# Fitting a nanobody to the helices and strands of a DinI family protein

This site on a DinI family protein posed a mixed chemical problem. Isoleucine, methionine and tryptophan side chains lay beside polar strand backbone and acidic residues, so a binder had to cover greasy surface while accommodating groups that normally hydrogen-bond to water. All structures, and the direction of every change in binding, came from computation and were never checked by experiment.

Target sequence: MRVEIMIDKEQKISQATLEALETELYRNLTPLYPKTAIRIRKGSANGIELTGLKLDEDKQRVMEIMQQVWEDDSWLH

Starting nanobody (VHH): QLQLVESGGGLVQAGGSMRLSCAASRNLLFSIVGWHRQAPGKQRELVAKISLFIANYADSVKGRFTISRDNTKNTVYLQMNSLKVEDTAVYYCAARLLLSREDYWGQGTQVTVSS

The predicted pose of the binder on its target:
Amino acid sequence: MRVEIMIDKEQKISQATLEALETELYRNLTPLYPKTAIRIRKGSANGIELTGLKLDEDKQRVMEIMQQVWEDDSWLH
Amino acid sequence: QLQLVESGGGLVQAGGSMRLSCAASRNLLFSIVGWHRQAPGKQRELVAKISLFIANYADSVKGRFTISRDNTKNTVYLQMNSLKVEDTAVYYCAARLLLSREDYWGQGTQVTVSS
């Protein structure tokens, strides 16, 4: 499974925050999906892409995990 | 910094449909975007929200309302079908930017459902 995330550079999100997001995503995804690869980069717009999952059930589970990571403030400074 | 402008409200007969739009000055992908409503004399209530991939609905609107997001237009929609008089309220768009922890609200749009 691969997760590609683009952060709009105009949002002024710190590199430390992006590294914390990457770490938290790995921590929550690799117990279920050991071959997870995550790439976070800055660019001209916000974007996200999930690839390498064939089952709708797996897609749903990954999306729920990612949503919880985004909504959970405990891993932010 | 983030501006939210609601549109699409107005008068509609019961059983009818209406689509609200929330236009944002920036892409909302990494935001929780919600539609809230406040009827006269009542507290504001969450109606629907959409976060990264998943939408959630209040029980009172499940099966009738659909929230969606178009990131190319920086717009979130609320499609309201099978409208009832009790859906009459001011509808507010709100966004929480997750990575920066900032909250933003629109000014509201009136929805009036007549019998």

Numbering ran sequentially along each chain, without an antibody scheme. Every replacement was in the nanobody, whose binding loops are CDR1, CDR2 and CDR3. Each trial was built on and compared with the parent, meaning the best design up to that point.

## CDR2 and CDR3 at the polar rim

Trial 1 made p.Ser51Thr in CDR2, where serine lay against target Gln67 and hydrogen-bonded to target Glu71. It scored about level with the parent and was not kept. Threonine hydrogen-bonded to both residues, and the backbone of binder Phe53 gained a bond to target Gln67. Either small hydroxyl side chain apparently served, and the added bonds brought no clear advantage.

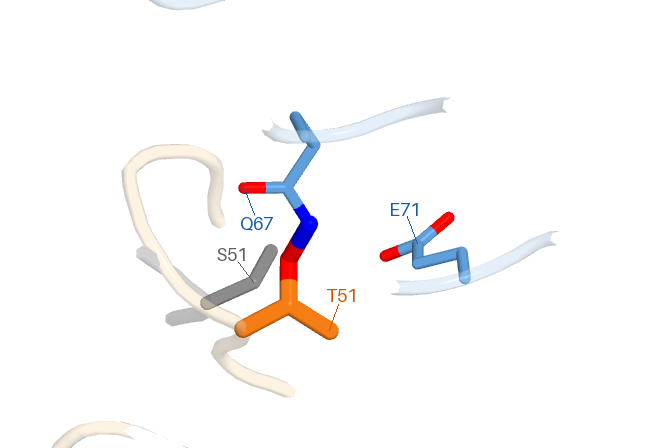
Binder p.Ser51Thr beside target Gln67 and Glu71, with the old side chain gray, the new one orange and target residues blue. Here and below, any dashes link polar atoms that lie close in one sampled model; some don't hold up in repeat predictions, and the text doesn't count them.

Trial 2 introduced p.Arg101Gly in CDR3. The arginine formed a salt bridge with target Asp73, bonded to its backbone and touched target Leu76. The replacement was expected to hurt, and no reliable bound arrangement emerged. Glycine could supply neither the reach nor the positive charge that probably suited this acidic spot.

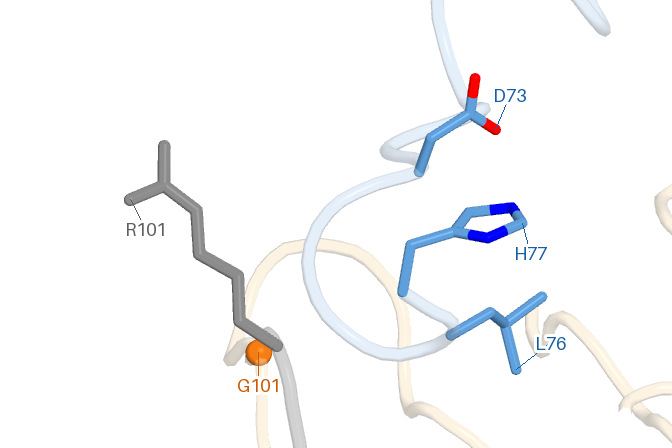
Binder p.Arg101Gly with target Asp73, Leu76 and His77.

Trial 3 paired p.Ile54Gln with p.Arg101Asn. Ile54 in CDR2 rested against target Glu64 and Gln67, while the arginine paired with target Asp73. The design scored below the parent and could not be placed with confidence. Losing the salt bridge was again a plausible cause, although the glutamine may have contributed.

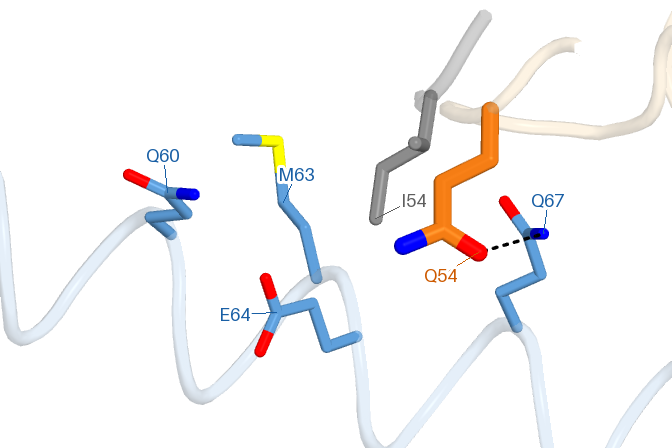
Binder p.Ile54Gln with target Gln60, Met63, Glu64 and Gln67.

## The hydrophobic patch and its neighbouring strands

Trial 4 combined p.Phe30Val, p.Ile32Val, p.Arg96Asn and p.Arg101Glu. In CDR1, Phe30 nestled among target Ile5, Ile7, Asn46, Ile48 and Trp70, and binder Ile32 touched target Glu71. Both CDR3 arginines formed salt bridges with target Asp73. The modelled interface deteriorated, leaving no dependable geometry. Shrinking the aromatic residue and putting an acid near an acid were both likely liabilities, but their effects could not be separated.

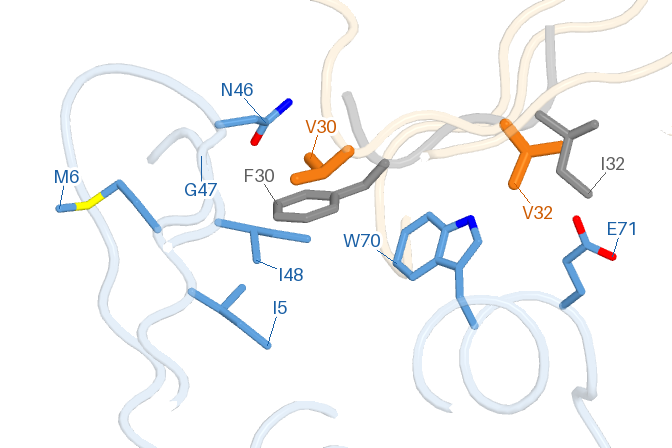
Binder p.Phe30Val and p.Ile32Val with target Ile5, Asn46, Ile48, Trp70 and Glu71.

In trial 5, p.Arg26Asn changed a CDR1 residue that only grazed target Glu10 and Gln11, and p.Phe30Asp changed the ring in the hydrophobic patch. The pair scored below the parent, with its placement uncertain. Aspartate was the likelier cause, since burying a charge among nonpolar groups is costly.

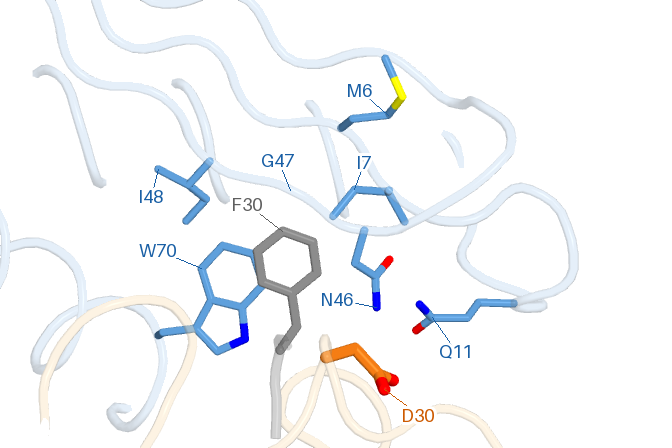
Binder p.Phe30Asp with target Met6, Ile7, Asn46, Ile48 and Trp70.

Trial 6 spanned all three loops with p.Arg26Phe, p.Ser51Gly, p.Phe53Glu and p.Leu99His. Besides the peripheral arginine and the serine bonded to target Glu71, it altered a phenylalanine lying on target Ile48, Met63 and Met66 and a leucine touching target Ile13. Together these were expected to hurt, and no trustworthy complex was obtained. Glutamate seemed poorly matched to the methionine-rich surface, though any of the four could have mattered.

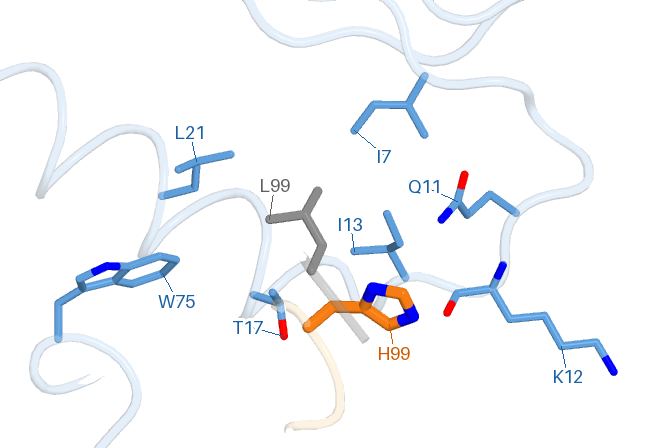
Binder p.Leu99His with target Ile7, Ile13, Thr17, Leu21 and Trp75.

Trial 7 brought together p.Leu29Tyr, p.Phe30Tyr, p.Ser51Thr and p.Asp103Leu. Binder Leu29 lay along target Asn46, Gly47 and Ile48, the phenylalanine occupied the hydrophobic patch, and the serine bonded to target Glu71. Asp103 in CDR3 had no stable contact. The modelled interface improved, and this design became the parent.

Binder Tyr29 hydrogen-bonded to the backbone of target Ile48. Binder Tyr30 preserved the ring's packing, bonded to the backbone of target Met6 and Gly47, and used its own backbone to bond to target Trp70. The threonine also touched that tryptophan, while binder Leu103 made no lasting contact. Tyrosine plausibly suited the site by covering nonpolar surface while satisfying strand backbone, but no single replacement could be credited.

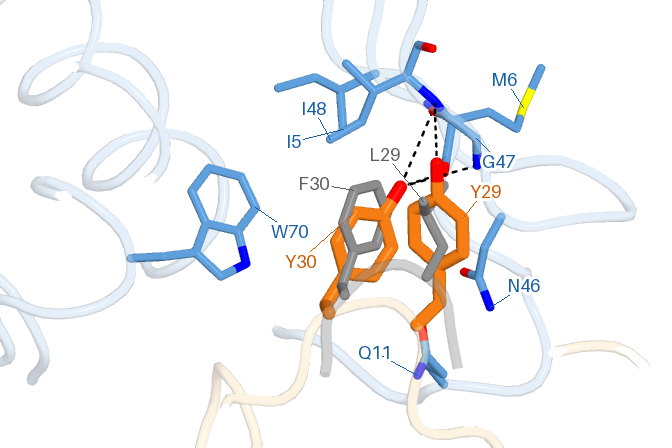
Binder p.Phe30Tyr and p.Leu29Tyr with target Ile5, Met6, Asn46, Gly47, Ile48 and Trp70.

Trial 8 applied p.Tyr30Phe, p.Ile32Arg, p.Ile54Ser and p.Leu99Ala. The tyrosine bonded to target strand backbone, the isoleucines met target Glu71 and the Glu64/Gln67 pair respectively, and the leucine now touched target Thr17. Predicted binding was essentially unchanged, so the parent stayed. Phenylalanine kept the packing without the hydroxyl's bonds, arginine gained a salt bridge to target Asp73, serine scarcely reached target Gln67, and alanine still met target Thr17. Gains may have offset losses, or each change may have mattered little.

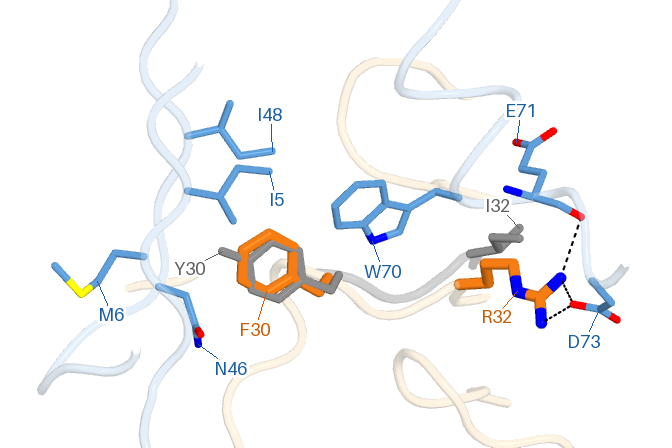
Binder p.Tyr30Phe and p.Ile32Arg with target Met6, Ile48, Trp70, Glu71 and Asp73.

Trial 9 made p.Asn27Leu at a CDR1 position that lightly brushed target Asn46. It scored below the parent and gave no convincing bound model. So faint a contact did not readily explain the result, although asparagine may have supported the loop's shape.

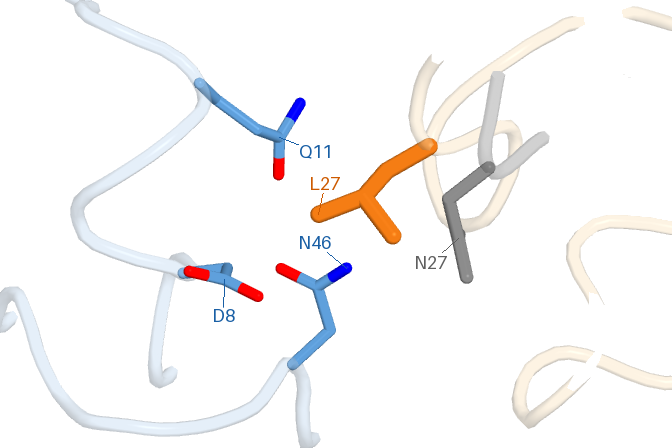
Binder p.Asn27Leu with target Asp8, Gln11 and Asn46.

## Around target Trp70 and Glu71

Trial 10 tested p.Ile32Asp, where the isoleucine leaned on target Glu71. The change was expected to hurt, and the binder's position became uncertain. Repulsion between carboxylates was a reasonable inference, consistent with arginine having been tolerated here in trial 8.

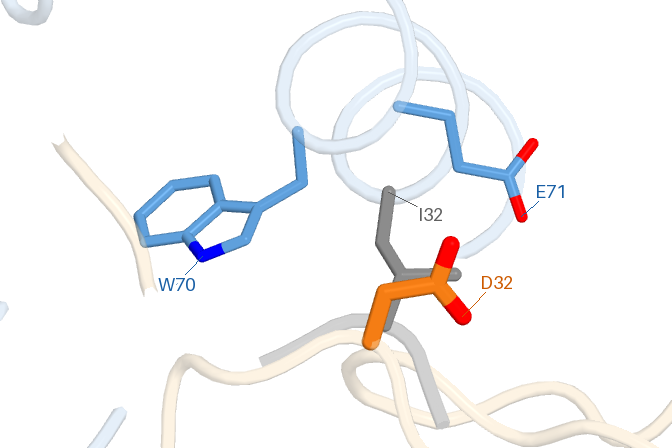
Binder p.Ile32Asp with target Trp70 and Glu71.

Trial 11 joined p.Tyr30Val in CDR1 to p.Leu98Trp in CDR3. Both old residues touched target Trp70, and the tyrosine also engaged the strands. The modelled interface deteriorated, and new contacts could not be assigned. Valine probably left the patch underfilled, while the added tryptophan may have crowded it.

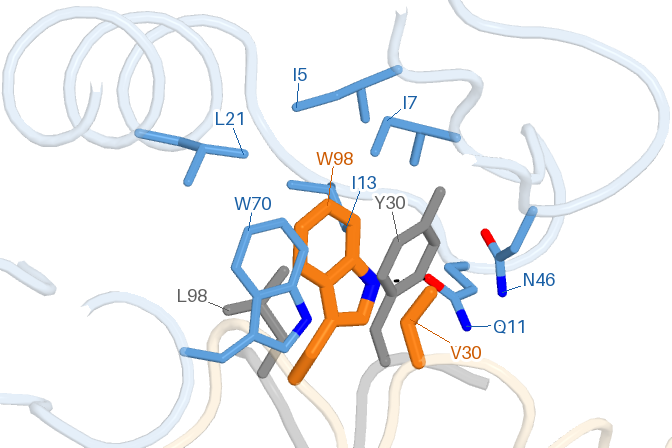
Binder p.Tyr30Val and p.Leu98Trp with target Ile5, Ile7, Ile13, Asn46 and Trp70.

Trial 12 made p.Leu52Met and p.Ile54Val in CDR2. The leucine sat against target Ile48, Met66 and Trp70, and the isoleucine against target Glu64 and Gln67. This variant scored below the parent, without a well-defined binding arrangement. Both replacements remained hydrophobic, suggesting that shape mattered at one or both positions.

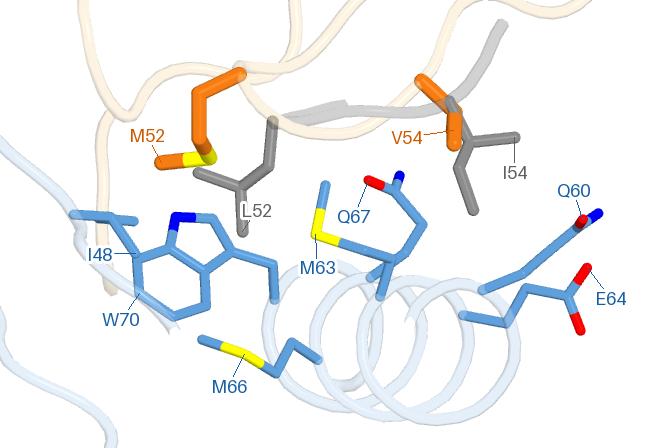
Binder p.Leu52Met and p.Ile54Val with target Ile48, Glu64, Met66, Gln67 and Trp70.

In trial 13, p.Leu98Val shortened the CDR3 side chain touching target Trp70. It was expected neither to help nor to hurt, and was not carried forward. Valine met target Ile13 instead, apparently trading one nonpolar contact for a comparable one.

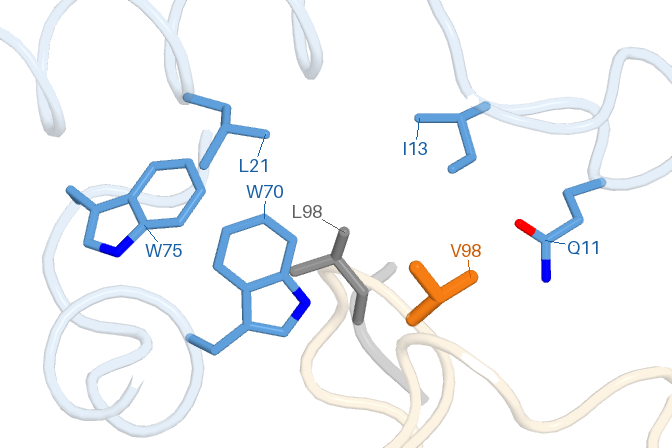
Binder p.Leu98Val with target Ile13, Leu21, Trp70 and Trp75.

## Loop positions at the edge of the interface

Trial 14 combined p.Ala55Pro in CDR2 with p.Leu99Gly in CDR3. The alanine had no persistent target contact, and the leucine rested on target Thr17. The design scored far above the parent and took its place. Proline made no stable contact either, and glycine only skimmed target Thr17 and Leu76, so their contacts did not explain the gain. Proline may have stiffened CDR2, or glycine may have let CDR3 settle more comfortably.

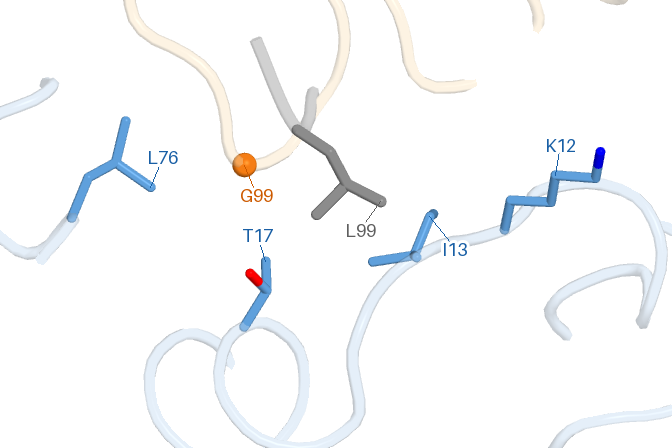
Binder p.Leu99Gly with target Lys12, Ile13, Thr17 and Leu76.

Trial 15 introduced p.Leu97Glu at a CDR3 position with no regular target partner. The replacement was expected to help and joined the parent. Glutamate likewise made no lasting contact, leaving the cause unclear. A charged side chain may simply have suited a position facing water.

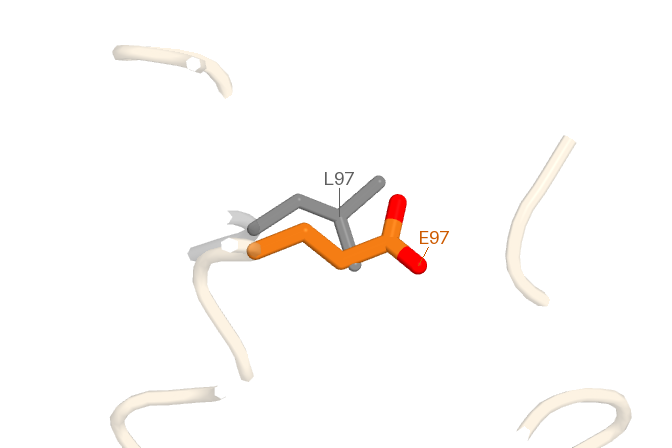
Binder p.Leu97Glu, with no target residue near enough to be drawn.

## Across the three binding loops

Trial 16 made p.Leu28Ile, p.Tyr29Phe, p.Ile32Pro and p.Phe53Tyr. The leucine had no stable contact, the tyrosine bonded to target Ile48's backbone, the isoleucine touched target Glu71, and the phenylalanine covered target Ile48, Met63 and Met66. The modelled interface deteriorated sharply.

Binder Phe29 lacked the hydrogen bond, and Pro32 merely grazed target Trp70. Binder Tyr53 retained only target Met63, losing its backbone bond to target Gln67 as well. Nearby, binder Tyr30 lost its packing against target Met6, although binder Leu52 gained contact with target Met63. The cost seemed spread across CDR1 and CDR2, with proline possibly distorting the former.

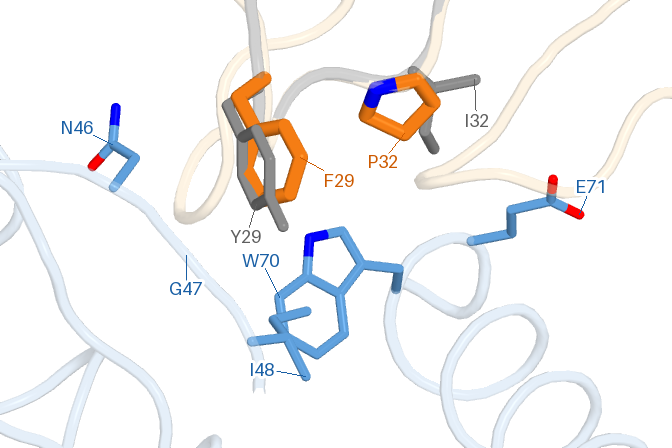
Binder p.Tyr29Phe and p.Ile32Pro with target Asn46, Gly47, Ile48, Trp70 and Glu71.

Trial 17 swapped the polarity of CDR2 neighbours through p.Thr51Val and p.Leu52Thr. The threonine hydrogen-bonded to target Glu71 and, through its backbone, to target Gln67, while the leucine contacted target Ile48, Met66 and Trp70. The result scored far below the parent. Valine kept the packing but lost those bonds, and the new threonine no longer reached target Met66. CDR1 also lost contacts with target Met6, Asn46 and Ile48. The site apparently preferred a hydroxyl at binder position 51 and a larger nonpolar group at 52, though neither effect was isolated.

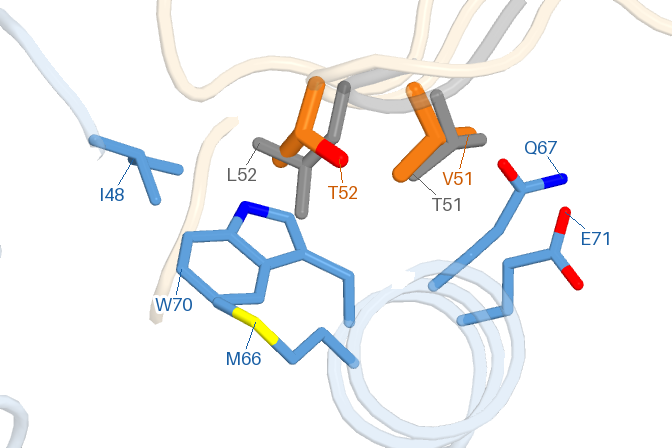
Binder p.Thr51Val and p.Leu52Thr with target Ile48, Met66, Gln67, Trp70 and Glu71.

Trial 18 altered CDR2 with p.Lys49Tyr, p.Thr51Lys, p.Leu52Met and p.Asn56Ala. Target Glu71 had a salt bridge from the lysine, a hydrogen bond from the threonine and a glancing touch from the asparagine, while the leucine sat in the hydrophobic patch. The set was expected to hurt severely, and no credible complex emerged. Losing the glutamate's partners probably contributed, and a long lysine at binder position 51 may not have fitted as a substitute.

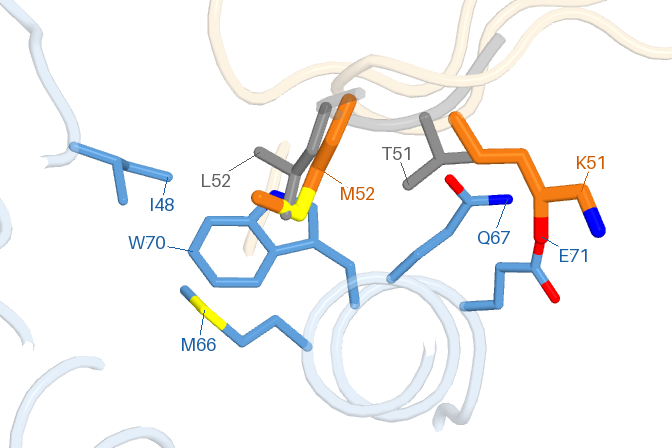
Binder p.Leu52Met and p.Thr51Lys with target Ile48, Met66, Gln67, Trp70 and Glu71.

Trial 19 tested p.Gly99Thr, where glycine only just reached target Thr17 and Leu76. It scored below the parent. Threonine touched target Ile13, but binder Leu98 lost that same contact and binder Tyr30 lost its packing against target Met6. A branched side chain here may have displaced neighbours that were already well seated.

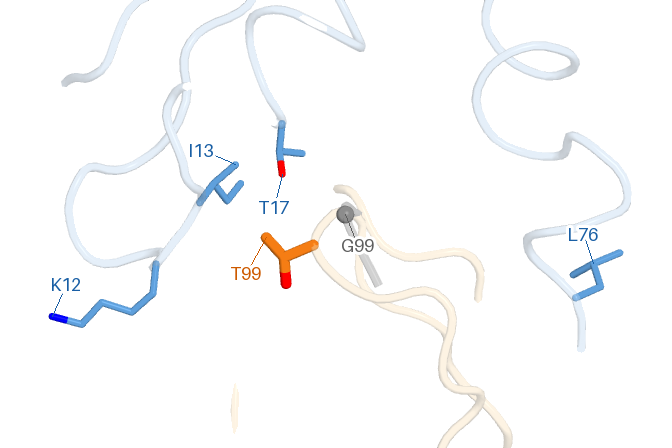
Binder p.Gly99Thr with target Lys12, Ile13, Thr17 and Leu76.

## The whole interface

The best design came from trial 15 and scored far above the start, with a confidently predicted interface. It carried p.Leu29Tyr, p.Phe30Tyr, p.Ser51Thr, p.Ala55Pro, p.Leu97Glu, p.Leu99Gly and p.Asp103Leu.

Final nanobody: QLQLVESGGGLVQAGGSMRLSCAASRNLYYSIVGWHRQAPGKQRELVAKITLFIPNYADSVKGRFTISRDNTKNTVYLQMNSLKVEDTAVYYCAARELGSRELYWGQGTQVTVSS

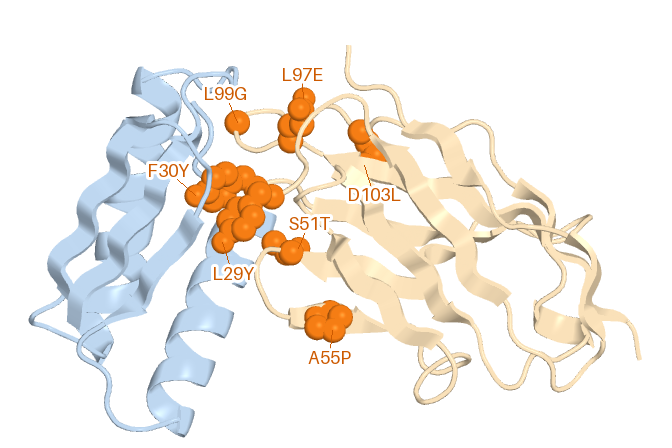
The final complex, with the target pale blue, the binder pale orange and side chains that differ from the start shown as orange spheres.

The predictions favored a hydrophobic centre with an aromatic ring at binder position 30, leucine at 52 and phenylalanine at 53, together covering target Ile5, Ile7, Ile48, Met63, Met66 and Trp70. Tyrosines at binder positions 29 and 30 added bonds to strand backbone, although phenylalanine at 30 was tolerated in one combination. Leucine or valine served at binder position 98.

At the acidic rim, the models favored a small hydroxyl side chain at binder position 51, alongside binder Lys49, facing target Glu71, and binder Arg101 facing target Asp73. They also preferred binder Asn27, Glu97 and the Pro55/Gly99 pair, for reasons that direct contacts left largely unexplained.

Within the binder, single replacements argued against leucine at 27, aspartate at 32, threonine at 99 and glycine at 101. Combined replacements suggested, less directly, avoiding small or charged residues at 30, added polarity at 52 or 53, and loss of the hydroxyl at 51.